The target is a DUF317 domain-containing protein from Ornithinimicrobium.

Target sequence: MKPSPGEVASRVTAIVESPWPRHLEDGLPWLQSFGIDTDTAEETPRRGADRSWHMAAMPSWGAVRAGWGTYRDEFADIFWFLWDGESSADVLRAADDLARALTDVHGDPREVTEATQYSGGSWWWQLEQHSIEMYAYSGAVNPDGYPTGSPCVQLHIDLRAVAEPREAEARRTHG

Starting minibinder: MLTLEEIVKKALDNLEEFDDFSDERKEEVAEVIAGKLRKGGENEVLYYFATNMTYRQRRAQDKTLDDIMDYIEEFLR

Here is the predicted structure of the unmutated complex.
Amino acid sequence: MKPSPGEVASRVTAIVESPWPRHLEDGLPWLQSFGIDTDTAEETPRRGADRSWHMAAMPSWGAVRAGWGTYRDEFADIFWFLWDGESSADVLRAADDLARALTDVHGDPREVTEATQYSGGSWWWQLEQHSIEMYAYSGAVNPDGYPTGSPCVQLHIDLRAVAEPREAEARRTHG
Amino acid sequence: MLTLEEIVKKALDNLEEFDDFSDERKEEVAEVIAGKLRKGGENEVLYYFATNMTYRQRRAQDKTLDDIMDYIEEFLR
């Protein structure tokens, strides 16, 4: 598996131990220092105070796609889609290996959701300043002829100081 | 029998993580998710959650997908 689960866990640890950039201008060089080719990203349509970019190449990690976002001009999160297109068994095994590696470093996840016939499980580590989320997907069959998703692992890191106010505002503005 | 959009809307209506959405917002999101499922399946929906949802809503994405798939099996035309 490229990247290896241990390599991914080491990168997550480096990110959560680094000073988190405040704004996008400092965030882009920081993402580039991790190997993300930020010029290849696509920005999604802006929604209120949220901006998000995705589909960035990360050549050192192969076919991985990276993304990030801001809230009120503050750098908020980073995410990856890992191991896309590998076999379901290899992806699920890599997810378990990554979960074990993250747990060894960061402690037990606050929440684990077990696999179903449609998902491969999910894990949530809440750290002092960050939230780490992982979701495994086996490539479950879409009923009735819709395109089938491919196996992958989604990995997402939020800065809590930005994500929590964003959550609170979303709840106020929606209702 | 329900359309795919109606199925996604039903899933959003039953999850507390989306209680803050207006009914109009849920309809908009349901149309987007249904389009994503038709175009590229689950992976397109995952990309949409990563870029459009708060982390509380993302934590519900597995439950959301499970509910959608269960409702497809039961209600889709």

All structures and binding changes here are a computational model's predictions, not measurements.

## Candidate 1: p.Gln61Trp

Binder Gln61, in helix 4, rests against target Tyr135 and hydrogen-bonds to Tyr137 and Gln154. With tryptophan there, the design is a much poorer predicted binder, so the starting design remains the current lead.

The model can no longer place the binder with confidence. A bulky indole probably cannot stand in for an amide that links two polar target side chains.

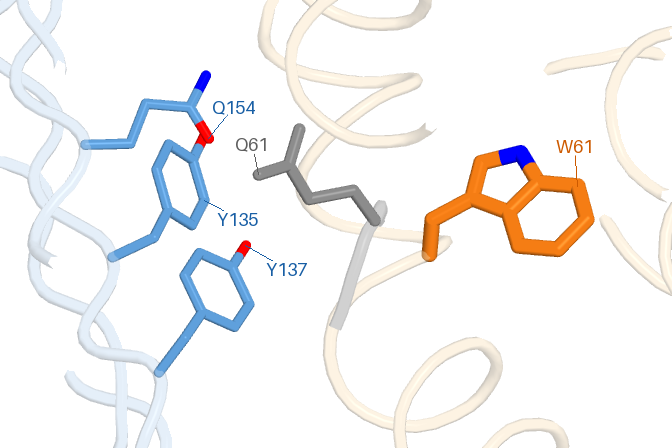
The p.Gln61Trp edit is overlaid on the earlier pose, with the old side chain gray, the new one orange, and target Tyr135, Tyr137 and Gln154 blue. These views use one predicted model apiece and draw its polar contacts as dashes; a bond that most other predictions lack is treated as absent in the text.

## Candidate 2: p.Leu37Trp/p.Gln57Met

Binder Leu37, in helix 2, grazes target Tyr146 and Pro147, while binder Gln57, in helix 4, just reaches target Glu167. The double edit is expected to give a far weaker binder and is dropped.

No reliable binding position emerges. Such light original contacts don't explain this, and the two edits' effects cannot be separated.

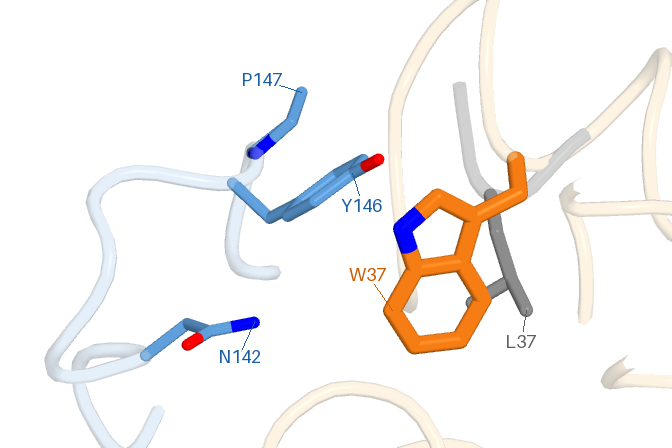
The p.Leu37Trp edit is shown with target Asn142, Tyr146 and Pro147.

## Candidate 3: p.Thr51Ser

In helix 3, binder Thr51 nestles against target Thr44, Ser52 and His54. Serine makes this a much poorer predicted binder, and threonine stays.

The binder's placement becomes uncertain. Serine keeps the hydroxyl but lacks the methyl group, suggesting that this spot needs some nonpolar bulk.

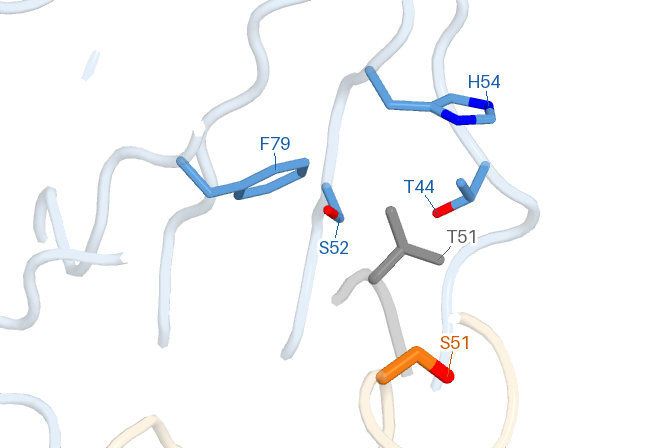
The p.Thr51Ser edit is overlaid on the earlier pose beside target Thr44, Ser52, His54 and Phe79.

## Candidate 4: p.Glu73Met

Binder Glu73, late in helix 4, hydrogen-bonds to target Tyr118. The methionine version is expected to be a much weaker binder and is set aside.

Met73 finds no lasting partner, and other contacts disappear, including the hydrogen bond from binder Asp62 to target Tyr137. Losing the polar link to Tyr118 may loosen the helix's seating.

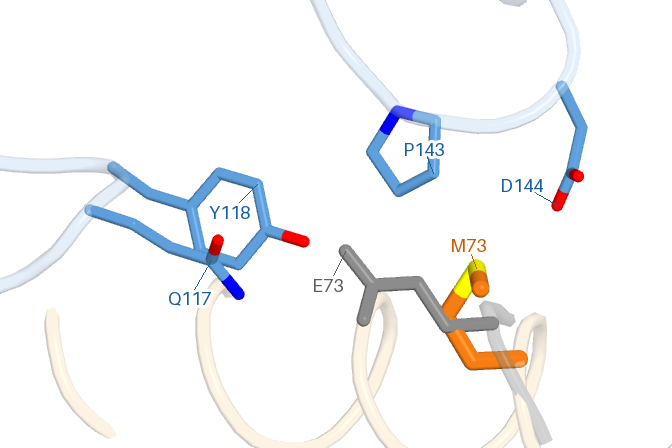
The p.Glu73Met edit appears with target Gln117, Tyr118, Pro143 and Asp144.

## Candidate 5: p.Gln57Glu

Binder Gln57, which brushes target Glu167, now changes alone. The result is a better predicted binder and becomes the current lead.

The contacts don't explain the gain: Glu57 has no consistent target partner, and binder Asp20 loses its salt bridge to target Arg171.

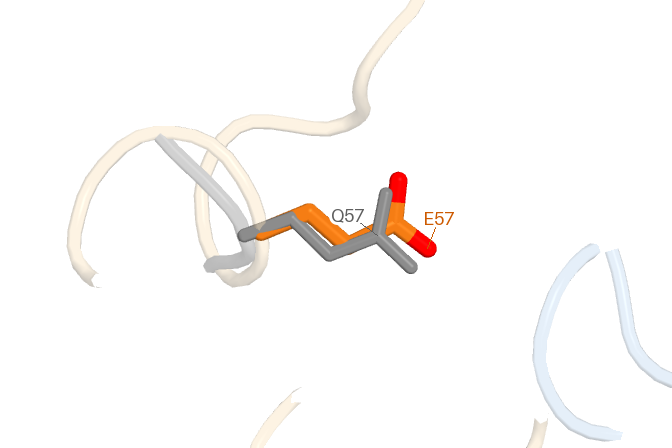
The p.Gln57Glu edit is shown with no target residue near enough to draw.

## Candidate 6: p.Phe21Trp

Binder Phe21 sits in a loop, in faint contact with target His174. With tryptophan, the design is expected to be a stronger binder, and the edit joins Glu57 in the current lead.

Trp21 settles against His174, plausibly because its larger ring system spans the gap better. Binder Asp20 also regains its salt bridge to target Arg171, though it stops packing against that residue.

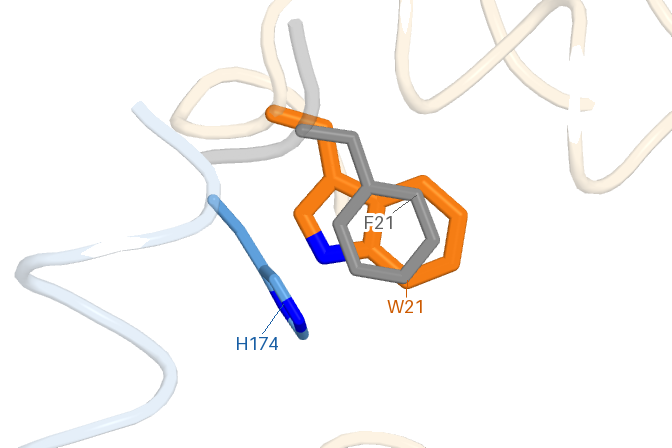
The p.Phe21Trp edit is shown beside target His174.

## Candidate 7: p.Glu42Arg/p.Met69Tyr

Binder Glu42, in helix 3, skims target Tyr118, Tyr137 and Gly149, while binder Met69, in helix 4, leans on Tyr118. Together the edits yield a better predicted binder, and both enter the current lead.

Arg42 lies against target Tyr137, Ala140 and Gly149 and hydrogen-bonds to the backbone of Ser138, Gly149 and Ser150. Arginine can donate hydrogen bonds to backbone carbonyls, which glutamate cannot. Tyr69 keeps the Tyr118 contact and adds a hydrogen bond to target Asn142. Either edit, or both, could account for the gain.

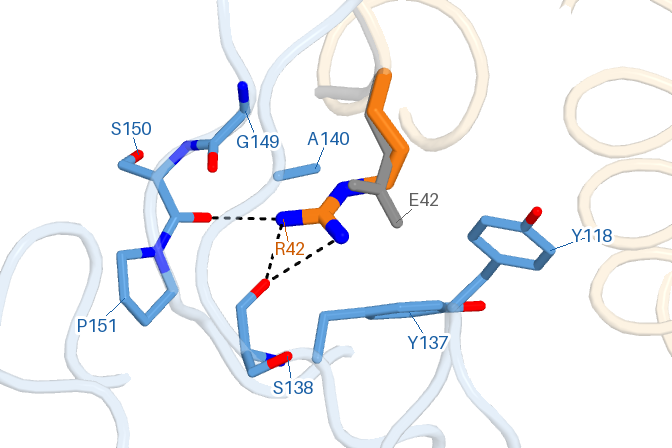
The p.Glu42Arg edit appears with target residues including Tyr137, Ser138, Ala140, Gly149 and Ser150.

## Candidate 8: p.Ala50Asn

Binder Ala50, in helix 3, sits against target Phe79 and Phe81. Asparagine produces a far poorer predicted binder and is not kept.

Asn50 still touches both rings and adds hydrogen bonds to target Gln154 and His156, but binder Arg58 loses its backbone hydrogen bond to target Tyr135. The new bonds probably fail to repay the cost of burying a larger, polar group against aromatic rings.

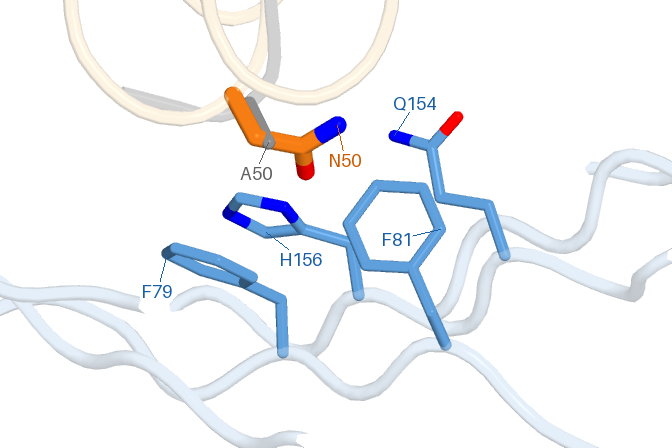
The p.Ala50Asn edit is shown among target Phe79, Phe81, Gln154 and His156.

## Candidate 9: p.Asp70Glu

In the current lead, Asp70 of helix 4 hydrogen-bonds to target Tyr118. Lengthening it to glutamate gives a comparable predicted binder, so aspartate remains.

Glu70 only brushes Tyr118. The original bond seems dispensable, perhaps because binder Asp66, Tyr69 and Glu73 also engage that tyrosine.

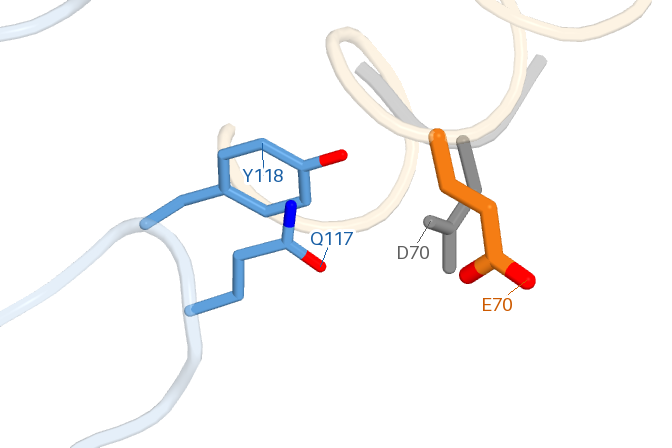
The p.Asp70Glu edit appears beside target Gln117 and Tyr118.

## Candidate 10: p.Leu4Val/p.Leu46Tyr

Binder Leu4, in helix 1, touches target Tyr146, and binder Leu46, in helix 3, meets target Phe81 and Tyr137. This candidate is expected to be a weaker binder, and neither edit is retained.

Both new residues keep those partners, but binder Arg42 loses its hydrogen bonds to the target backbone. The larger Tyr46 may displace it, although a cost from Val4 cannot be excluded.

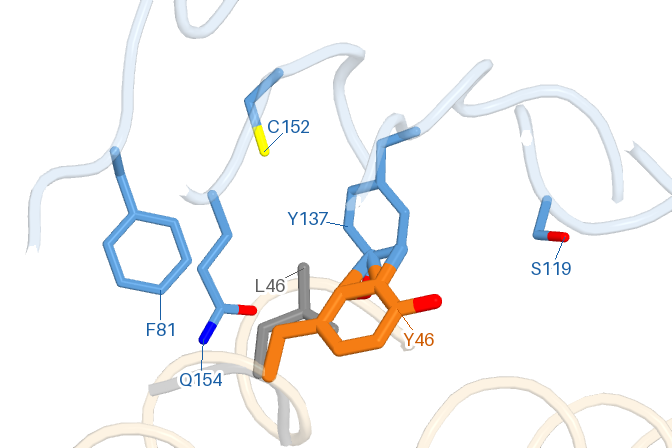
The p.Leu46Tyr edit is shown with target Phe81, Ser119, Tyr137, Cys152 and Gln154.

## Candidate 11: p.Thr51Trp/p.Arg56Lys

Binder Thr51 now contacts target Thr44, Ser52, His54 and Phe79. Binder Arg56, in helix 4, rests on target Glu167, near the similarly charged Arg171. The edited design is about as good a predicted binder, leaving the current lead unchanged.

Trp51 lies against target Thr44, Pro45 and His54, while Lys56 stays on Glu167 and adds a backbone hydrogen bond to it. Alongside the serine result, this suggests position 51 tolerates gaining bulk better than losing it, though the lysine could mask a cost.

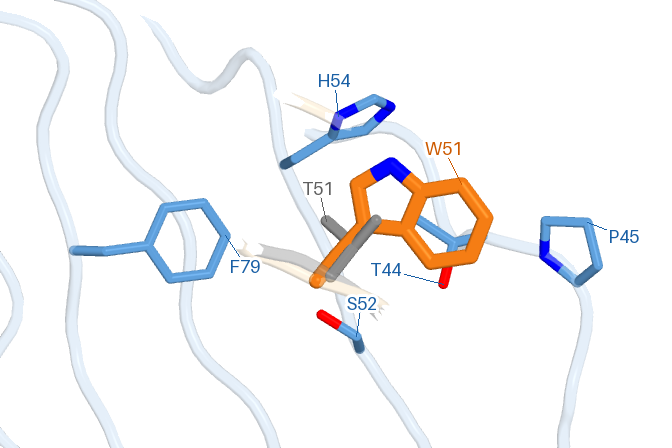
The p.Thr51Trp edit appears with target Thr44, Pro45, Ser52, His54 and Phe79.

## Candidate 12: p.Asn43Tyr/p.Asp62Tyr

Binder Asn43, in helix 3, touches target Gly149 and hydrogen-bonds to Ser150. Binder Asp62, in helix 4, contacts target Ser119 and hydrogen-bonds to Tyr137. Two tyrosines make a much poorer predicted binder, which is discarded.

Tyr43 shifts to target Phe81 and Asp84, and Tyr62 lies against target Thr113, Ser119 and Ser122. The new packing apparently cannot replace the lost hydrogen bonds, but which edit costs more is unresolved.

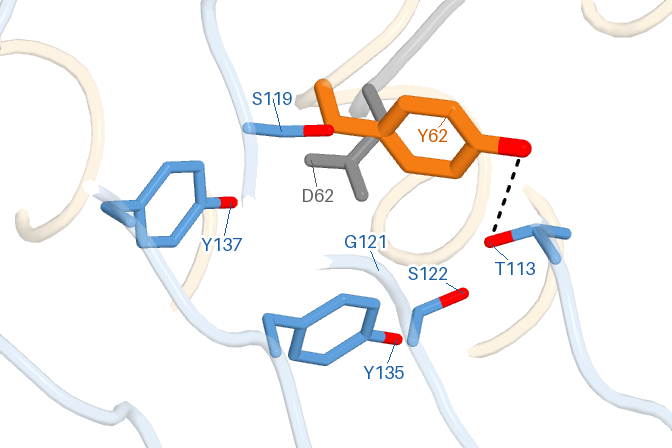
The p.Asp62Tyr edit is shown with target residues including Thr113, Ser119, Ser122 and Tyr137.

## Candidate 13: p.Gln61Phe/p.Asp62Ser

Binder Gln61 and Asp62 both hydrogen-bond to target Tyr137, and Gln61 also bonds to target Gln154. Replacing both is expected to give a weaker binder, so the current lead stands.

Phe61 makes no persistent contact, and Ser62 rests on target Tyr135. Loss of the polar network is a likely cause, consistent with earlier candidates at these positions, though neither edit is tested alone.

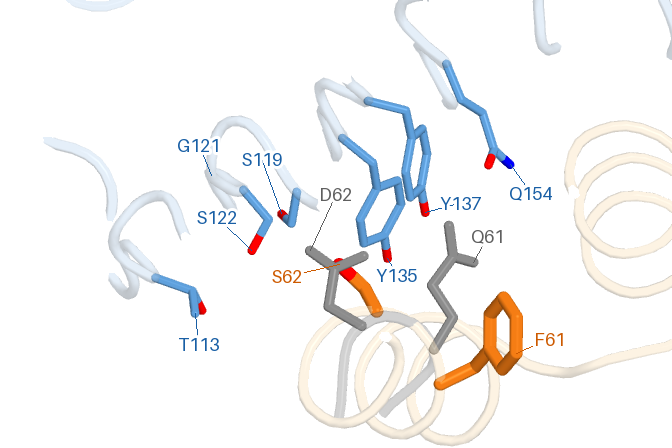
The p.Gln61Phe/p.Asp62Ser edits appear with target residues including Ser119, Tyr135, Tyr137 and Gln154.

## Candidate 14: p.Glu73Arg

This edit reverses the charge of binder Glu73, a hydrogen-bond partner of target Tyr118. The candidate is expected to be a similarly strong binder and is not adopted.

Arg73 hydrogen-bonds to target Gln117 and Tyr118 and touches Pro143. Given the methionine result, hydrogen bonding seems to matter more here than the sign of the charge.

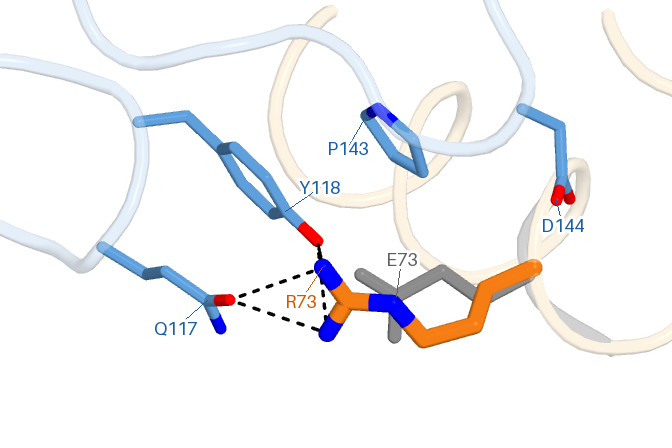
The p.Glu73Arg edit is shown with target Gln117, Tyr118, Pro143 and Asp144.

## Candidate 15: p.Gly41Tyr

Binder Gly41, in the loop before helix 3, lightly contacts target Asn142, Pro147 and Thr148. Tyrosine makes a far poorer predicted binder, so glycine stays.

Tyr41 gains no stable partner, and neighboring Arg42 loses its hydrogen bond to the backbone of target Gly149. The turn may depend on glycine's small size or backbone flexibility.

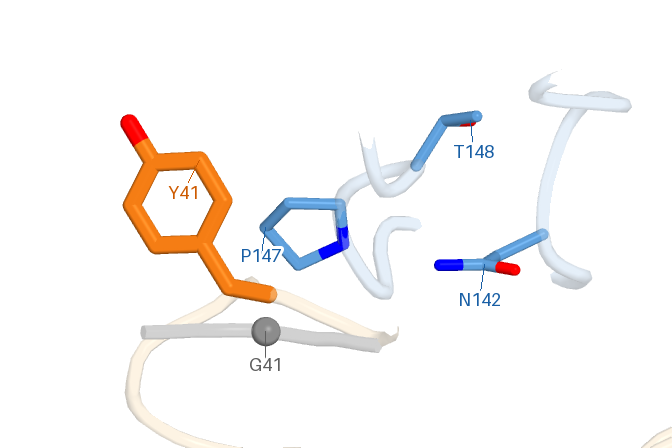
The p.Gly41Tyr edit appears with target Asn142, Pro147 and Thr148.

## The final design

The best design is candidate 7, which carries p.Phe21Trp/p.Glu42Arg/p.Gln57Glu/p.Met69Tyr. It is a far better predicted binder than the starting design, and its interface is modelled with confidence.

Final sequence: MLTLEEIVKKALDNLEEFDDWSDERKEEVAEVIAGKLRKGGRNEVLYYFATNMTYRERRAQDKTLDDIYDYIEEFLR

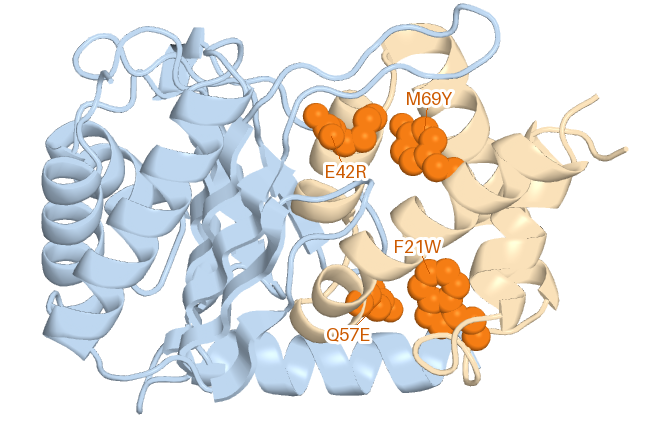
The final complex shows the target in pale blue and the binder in pale orange, with side chains that differ from the start as orange spheres.

## What this target wants

Binder helices 3 and 4 carry most of the modelled interface. On helix 3, the predictions favor a small nonpolar Ala50 against target Phe79 and Phe81, probably leucine at 46, and at least threonine's bulk at 51. They also favor designs in which Arg42 and Asn43 hydrogen-bond to the target loop around Ser150, with glycine just before them.

On helix 4, the favored designs keep polar Gln61 and Asp62 bonded to target Tyr137, with Tyr69 and a hydrogen-bonding residue at 73 beside target Tyr118. Binder Arg58 forms salt bridges with target Glu133 and Asp158, as binder Arg59 does with target Glu111, though no edit tests either. At the edges, the predictions prefer binder Trp21 against target His174 and, for unclear reasons, glutamate at 57.

The predictions argue against putting a larger polar group at 50, shrinking 51, adding bulk at 41, making 73 nonpolar, or trading the compact polar residues at 43, 61 and 62 for aromatic rings, although the evidence at 43 and 62 comes only from paired edits.